# Reading a nanobody interface on a thioredoxin-like protein

The target was a small protein with a thioredoxin-like fold, and the binder was a nanobody.

Target sequence: MKEAYIEVFSSPGCVGCPTVKKMLKELSEDIDGDITVEEVDITEDPTRAAEYGIMSVPAVVVNGIFKLAGVPSKQELKASIMEELEE

Starting nanobody: EVQLVESGGGVVQPGRSLRLSCAASGFTFSDNSMHWVRQAPGKGLEWIGNIRVDGSTRYNPSLKSLVTISRDDSTNTLYLQMNSLRAEDTAIYYCARIPIITDDGQDPNEIDISWGKGTLVTVSS

Modelled complex:
């Protein structure tokens, strides 16, 4: 019913990227809904990031909408996800 | 300031080969993974491949037999060799820089992506 497809853009050298991935894993377990998280490694293929206008990692896209870049608080990240579930 | 400048594009006949260059400045070239990407008229971006700091390469499976990526760390130059060109290879070709690791001075929580301005290759009989 409510579904979120989340793309988290990252690279191996990105110190903040594991933090965002961990937050997403925890939120996917807490949020009521069907949540899928795909990790997108920009060192393998940067074109998906480029098509969203993403210029840095970490970055989070929810249901095709670029929500944030950098390392947010867990509350900010949750709010970004919830915005797209309620739209 | 990071700069990436592609060159070597132009009009070429089908079946011919072409070598593109990407001149890099403003960063330690040998510490960076480098990529080639192209965009055909009216289409989305298509990843061609990359070359890592150790010289290992990966290619888009659909292009693997047609392209070779190399780097020359002594001249800070990335290369794309394209063979047996076809009309569908007409595109703007871009190089991109994605740092693997920053040693200091950069926010450790972020990695910035840098793109060149592109060079146009037109394959036309």
């Amino acid at each position: 019913m409510k579904e979120a497809y989340i793309e988290v853009f990252s690279s191996p050298g990105c110190v903040g990227c594991p933090t965002v991935k961990k937050m997403l894993k925890e939120l996917s377990e807490d949020i009521d809904g069907d949540i899928t998280v795909e990790e997108v490694d920009i060192t393998e293929d940067p074109t998906r990031a480029a098509e969203y206008g993403i210029m840095s990692v970490p970055a989070v896209v929810v249901n095709g909408i670029f929500k944030l870049a950098g390392v947010p608080s867990k509350q900010e990240l949750k709010a970004s996800i919830m915005e797209e579930l309620e739209e | 300031e990071v700069q990436l400048v592609e060159s070597g594009g132009g009009v070429v006949q089908p079946g011919r080969s072409l070598r593109l260059s990407c001149a890099a400045s403003g960063f330690t070239f040998s510490d960076n993974s480098m990529h080639w990407v192209r965009q055909a008229p009216g289409k989305g971006l298509e990843w061609i491949g990359n070359i890592r700091v150790d010289g290992s390469t990966r290619y888009n499976p659909s292009l693997k037999s047609l392209v070779t990526i190399s780097r020359d760390d002594s001249t800070n130059t990335l290369y794309l060799q394209m063979n047996s060109l076809r009309a569908e290879d007409t595109a703007i070709y871009y190089c991109a820089r994605i740092p693997i690791i920053t040693d200091d001075g950069q926010d450790p929580n972020e990695i910035d992506i840098s793109w060149g301005k592109g060079t146009l290759v037109t394959v036309s009989s």

The site on the target comprised the region from S11 to C17, the loop and helix from I42 to E51, the loop from I54 to P58, and G70 and V71. The nanobody's framework lay against that helix, CDR1 and CDR2 met the residues around its start, and CDR3 ran along the loops, pairing backbone with backbone.

All structures and outcomes here were computed, and none was tested by experiment. Each step compared a replacement in the binder with the baseline, the best design up to that point.

## CDR1 and the CDR3 loop

The first step was S33->Y in CDR1, where serine had no lasting contact with the target. Predicted affinity increased greatly, and the variant became the baseline. Tyrosine rested against target T43, probably filling space that serine could not reach. The gain came even though binder P108 lost its backbone hydrogen bond to target V15.

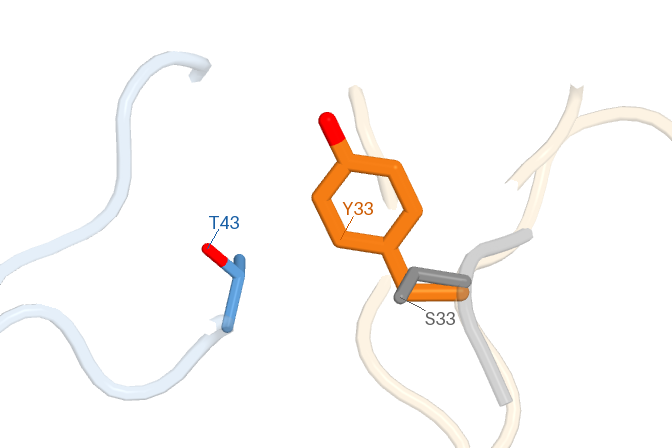
S33->Y beside target T43, with the old side chain in gray, the new one in orange and the target in blue. Throughout, dashed lines are the polar contacts of just the one model drawn; some don't hold up in repeat predictions, and the text doesn't count them.

I113->F changed a CDR3 residue that lay against target I42 and M55 and shared a backbone hydrogen bond with M55. It was predicted to weaken binding sharply, so isoleucine stayed. Phenylalanine kept those contacts and added target A49, I54 and S56. The ring may have crowded the site: touching more residues need not mean fitting better.

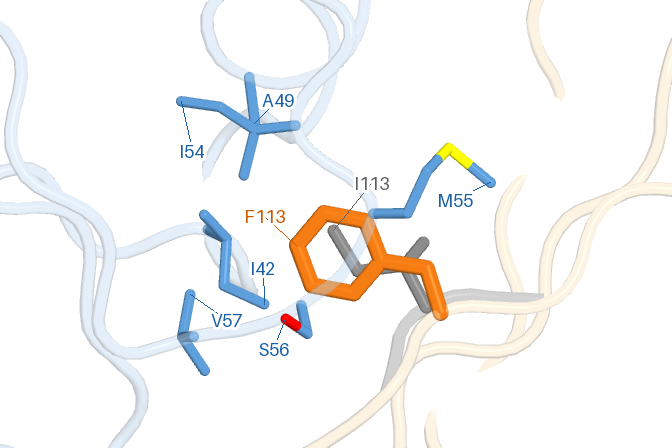
I113->F among target I42, A49, I54, M55 and S56.

D112->F replaced an aspartate that only grazed target M55 and S56. Predicted affinity was essentially unchanged, and the baseline stood. The ring settled on target S56, binder E110 also engaged S56, and binder P108 regained its bond to target V15, apparently with no net benefit.

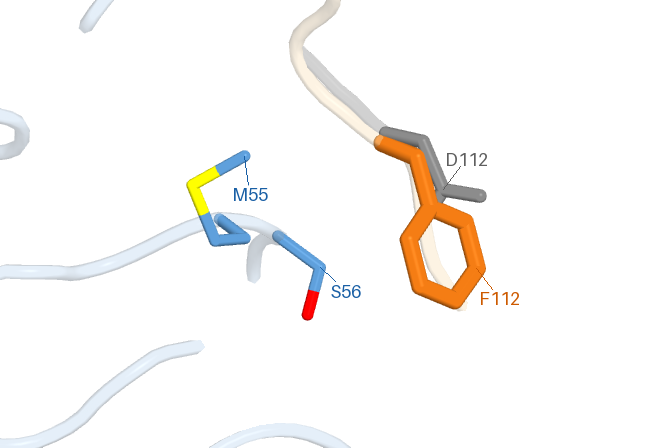
D112->F beside target M55 and S56.

P108->W altered a proline in faint contact with target V15. By the model, this variant was far less likely to bind, and it was dropped. The tryptophan could not be placed reliably, so trouble accommodating its bulk was only a possible explanation.

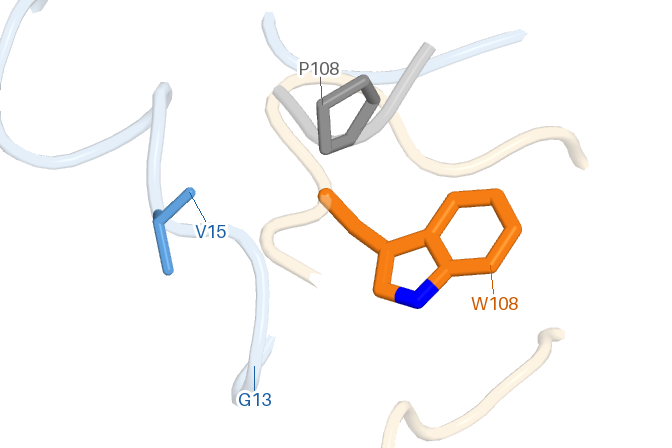
P108->W near target G13 and V15.

E110->R reversed the charge of a residue resting on target G70. Predicted affinity held about level, and glutamate was retained. Arginine merely brushed target S56, V57 and P58, which suggested that charge mattered little here.

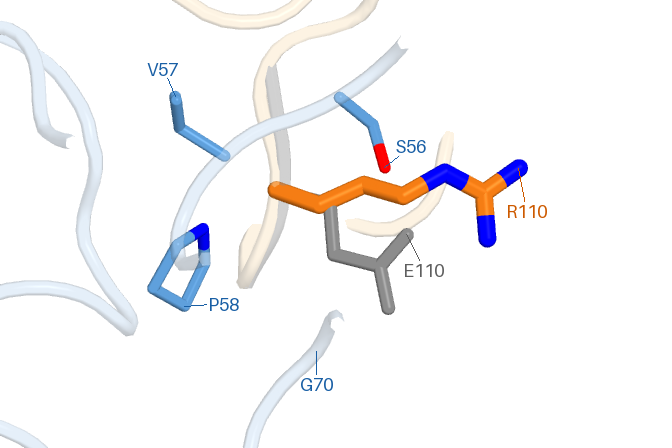
E110->R with target S56, V57, P58 and G70.

## The CDR2 edge and CDR3 along the target's loops

R52->K in CDR2 replaced an arginine that formed a salt bridge with target E44. It was expected to enhance affinity and was carried forward. Lysine made no consistent contact in this structure, so the contacts did not explain the gain. An exposed salt bridge can be worth little, because water already stabilizes both charges.

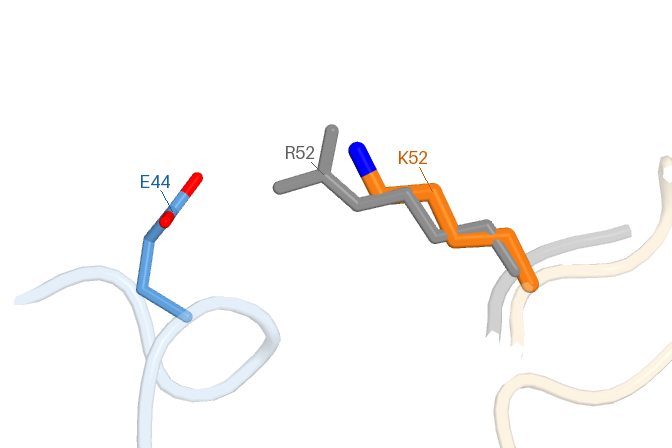
R52->K near target E44.

I111->V shortened a side chain nestled against target G13, C14 and V57, at a position whose backbone bonded to that of V57. Predicted affinity decreased, and isoleucine remained. Valine kept the bond and touched target S11, C14 and V57. With one carbon fewer, it probably filled this largely nonpolar spot less completely.

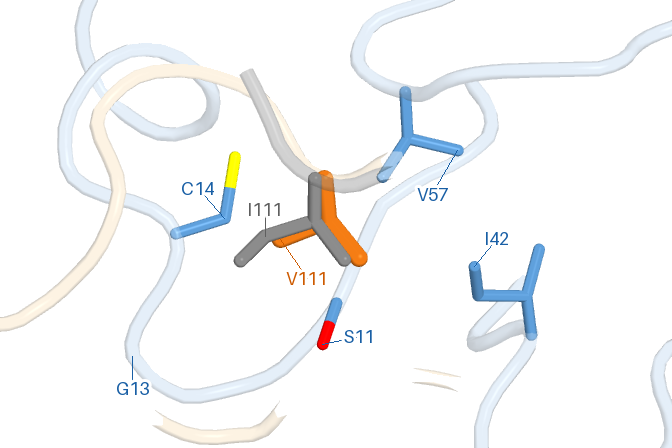
I111->V among target S11, G13, C14, I42 and V57.

I100->A trimmed a CDR3 residue that scarcely reached target G13. The replacement was predicted to strengthen binding and entered the baseline. Alanine's contact with G13 was equally marginal, leaving no visible cause. Removing a bulky, underused side chain may have helped the loop settle.

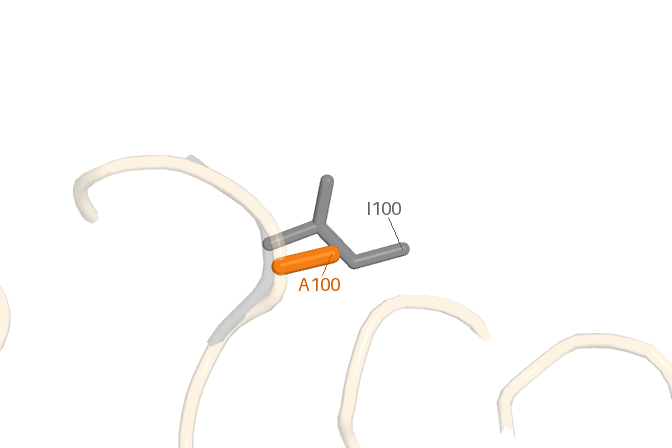
I100->A, with no target residue close enough to be drawn.

E110->S put a small, neutral residue in place of the glutamate lying on target G70. The variant was about as likely to bind, by the model, and was not adopted. Serine only skimmed target V57, P58 and G70, while binder N109 lost touch with target V71 and binder R58 gained contact with target E44. A long side chain seemed dispensable here.

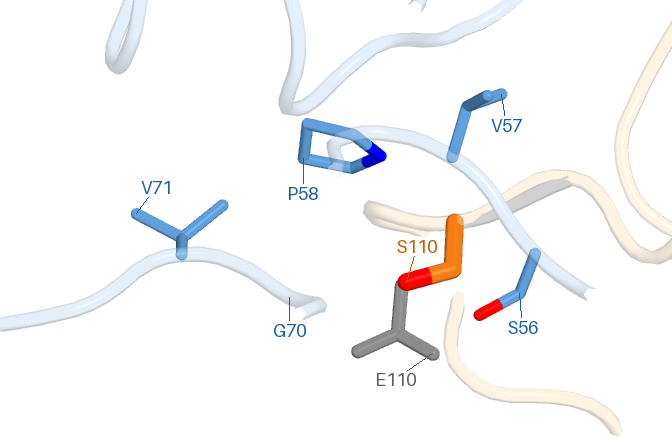
E110->S with target S56, V57, P58, G70 and V71.

D112->Y returned to the aspartate that lightly touched target M55 and S56. Predicted affinity increased, and tyrosine was kept. Its ring lay on target S56, while binder R58 gained contact with target E44 and binder W115 lost contact with target M55. Phenylalanine had reached S56 without benefit, so the hydroxyl may have suited this polar surface, although the two rings were tried on different baselines.

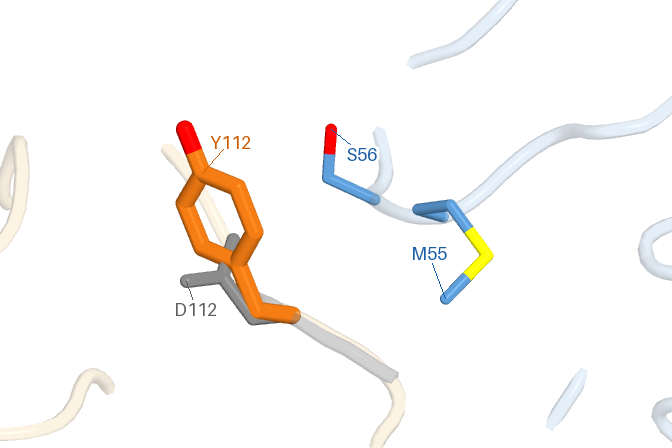
D112->Y beside target M55 and S56.

## CDR2 and CDR1 around target T43 and E44

K52->P removed a lysine that, in the current baseline's structure, formed a salt bridge with target E44. It was expected to enhance affinity, and the variant became the baseline. Proline had no stable target contact, and binder R58 lost its packing and a hydrogen bond with E44. These losses did not account for the gain, but proline's rigidity may have steadied CDR2.

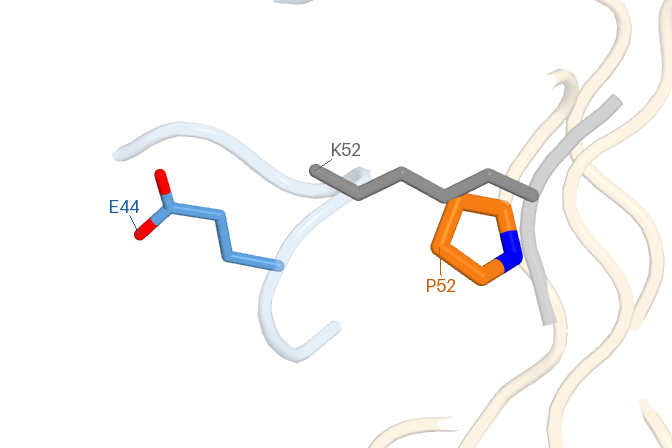
K52->P near target E44.

H35->R changed a CDR1 histidine that sat against target T43 and P46 and hydrogen-bonded to the T43 backbone. Predicted affinity decreased steeply, so histidine stayed. Arginine still touched P46 but bonded to the backbone of target I42 instead. Despite some new contacts elsewhere, binder V37 and L45 lost target T47, and L45 lost its bond to target E51. The longer side chain probably pushed the framework away from the helix.

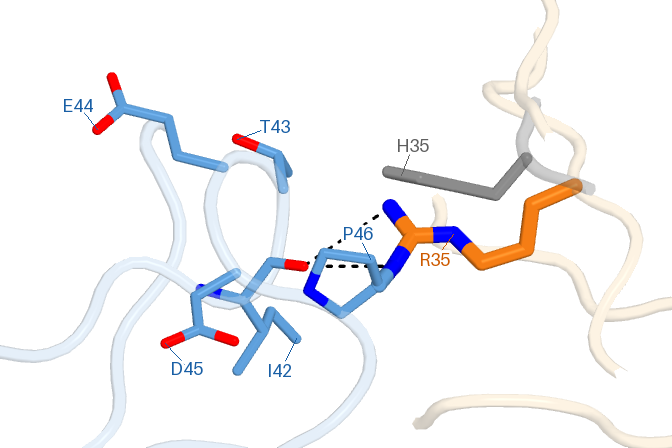
H35->R with target I42, T43, E44, D45 and P46.

## CDR3 side chains and backbone

I111->T introduced a hydroxyl where isoleucine met target G13, C14 and V57. It was predicted to weaken binding greatly and was discarded. Threonine kept C14, V57 and the backbone bond but lost G13, and binder N109 no longer rested on target G16 and V71. Taken with the milder setback from valine, this suggested that both size and nonpolar character counted.

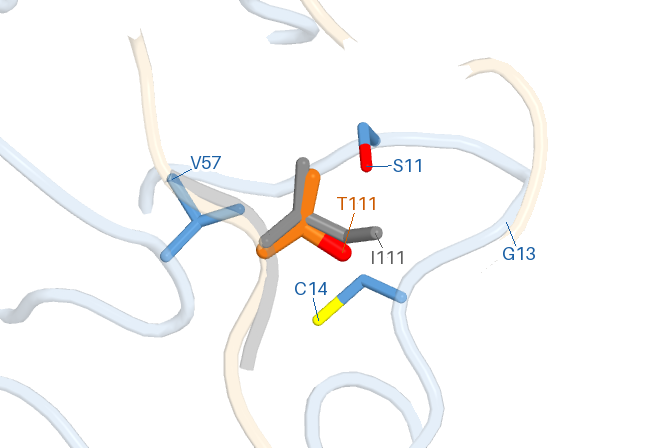
I111->T among target S11, G13, C14 and V57.

I113->P replaced the isoleucine that leaned on target I42 and M55 and paired with the M55 backbone. By the model, the variant was much less likely to bind, and the baseline stood. Proline hardly reached target I42, M55 and S56, and the backbone bond disappeared. Proline has no amide hydrogen to donate and restricts the chain's shape, which probably spoiled both pairing and packing.

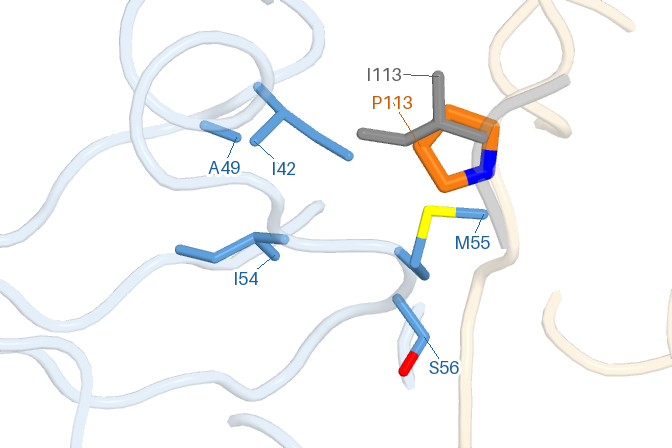
I113->P among target I42, A49, I54, M55 and S56.

E110->G removed the side chain at the position touching target G70. It was expected to reduce affinity and was not kept. Glycine made only glancing contact with target C14, V57 and P58, and binder N109 lost its packing against target G16 and V71. Since arginine and serine had been tolerated, added flexibility was a likelier cause than lost charge.

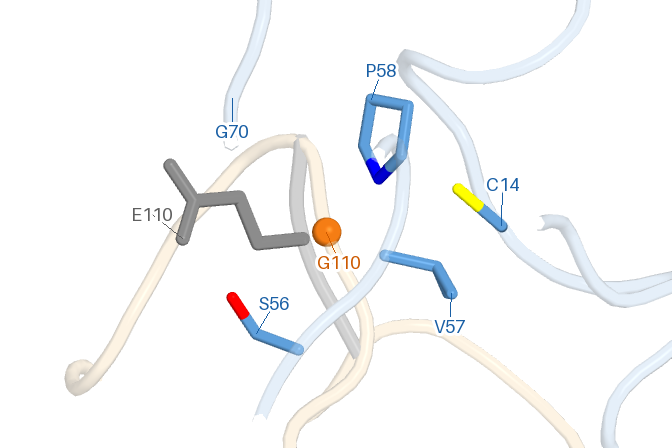
E110->G with target C14, S56, V57, P58 and G70.

I98->V shortened a residue in contact with target I42 and T43. Predicted affinity hardly moved, and isoleucine was retained. Valine kept only I42, and binder L45 lost contact with target A50. The extra carbon apparently mattered less here than at binder position 111.

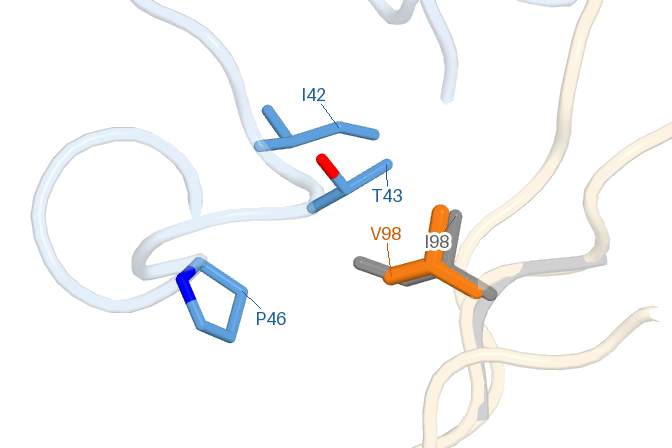
I98->V beside target I42, T43 and P46.

P108->Q exchanged the proline at the fringe of target V15 for a flexible polar residue. Predicted binding stayed about the same, and proline remained. Glutamine likewise just grazed V15. Proline itself thus seemed unnecessary, which pointed to tryptophan's bulk as the earlier problem.

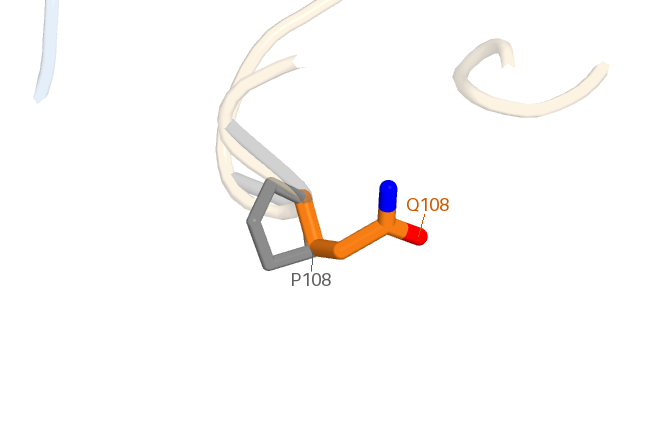
P108->Q, with no target residue near enough to be shown.

## The interface as a whole

The best design carried S33->Y + R52->P + I100->A + D112->Y, with position 52 passing through lysine. By the model, it was far more likely to bind than the starting nanobody, and its interface was predicted with confidence.

Final nanobody: EVQLVESGGGVVQPGRSLRLSCAASGFTFSDNYMHWVRQAPGKGLEWIGNIPVDGSTRYNPSLKSLVTISRDDSTNTLYLQMNSLRAEDTAIYYCARIPAITDDGQDPNEIYISWGKGTLVTVSS

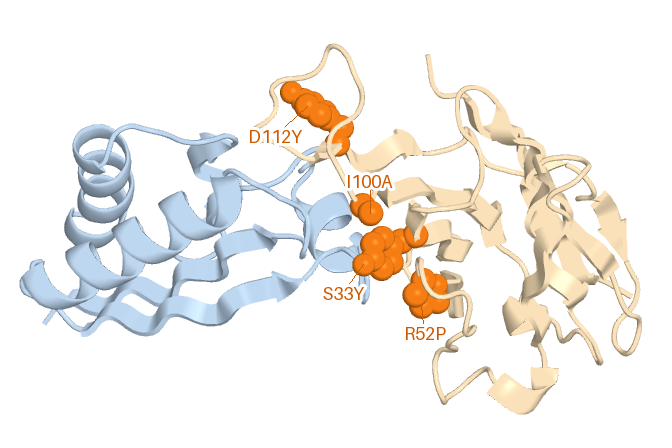
The final complex, with the target in pale blue, the binder in pale orange and the side chains that differ from the start as orange spheres.

The predictions favored a binder anchored by I111 and I113, whose backbones paired with target V57 and M55 and whose branched, nonpolar side chains fitted against target C14 and I42, respectively. They also favored binder Y33 and H35 at target T43, with framework residues V37, L45, W47 and W115 seated along the target's D45 to E51 stretch.

Around that core, the preferred binder residues were tyrosine at 112, facing target S56, a small alanine at 100, and proline at 52, where no salt bridge was needed. Position 98 accepted valine, 108 accepted glutamine, and 110 accepted either charge or serine. The choices to avoid, all predicted to weaken binding, were a smaller or polar residue at 111, phenylalanine or proline at 113, arginine at 35, tryptophan at 108 and glycine at 110.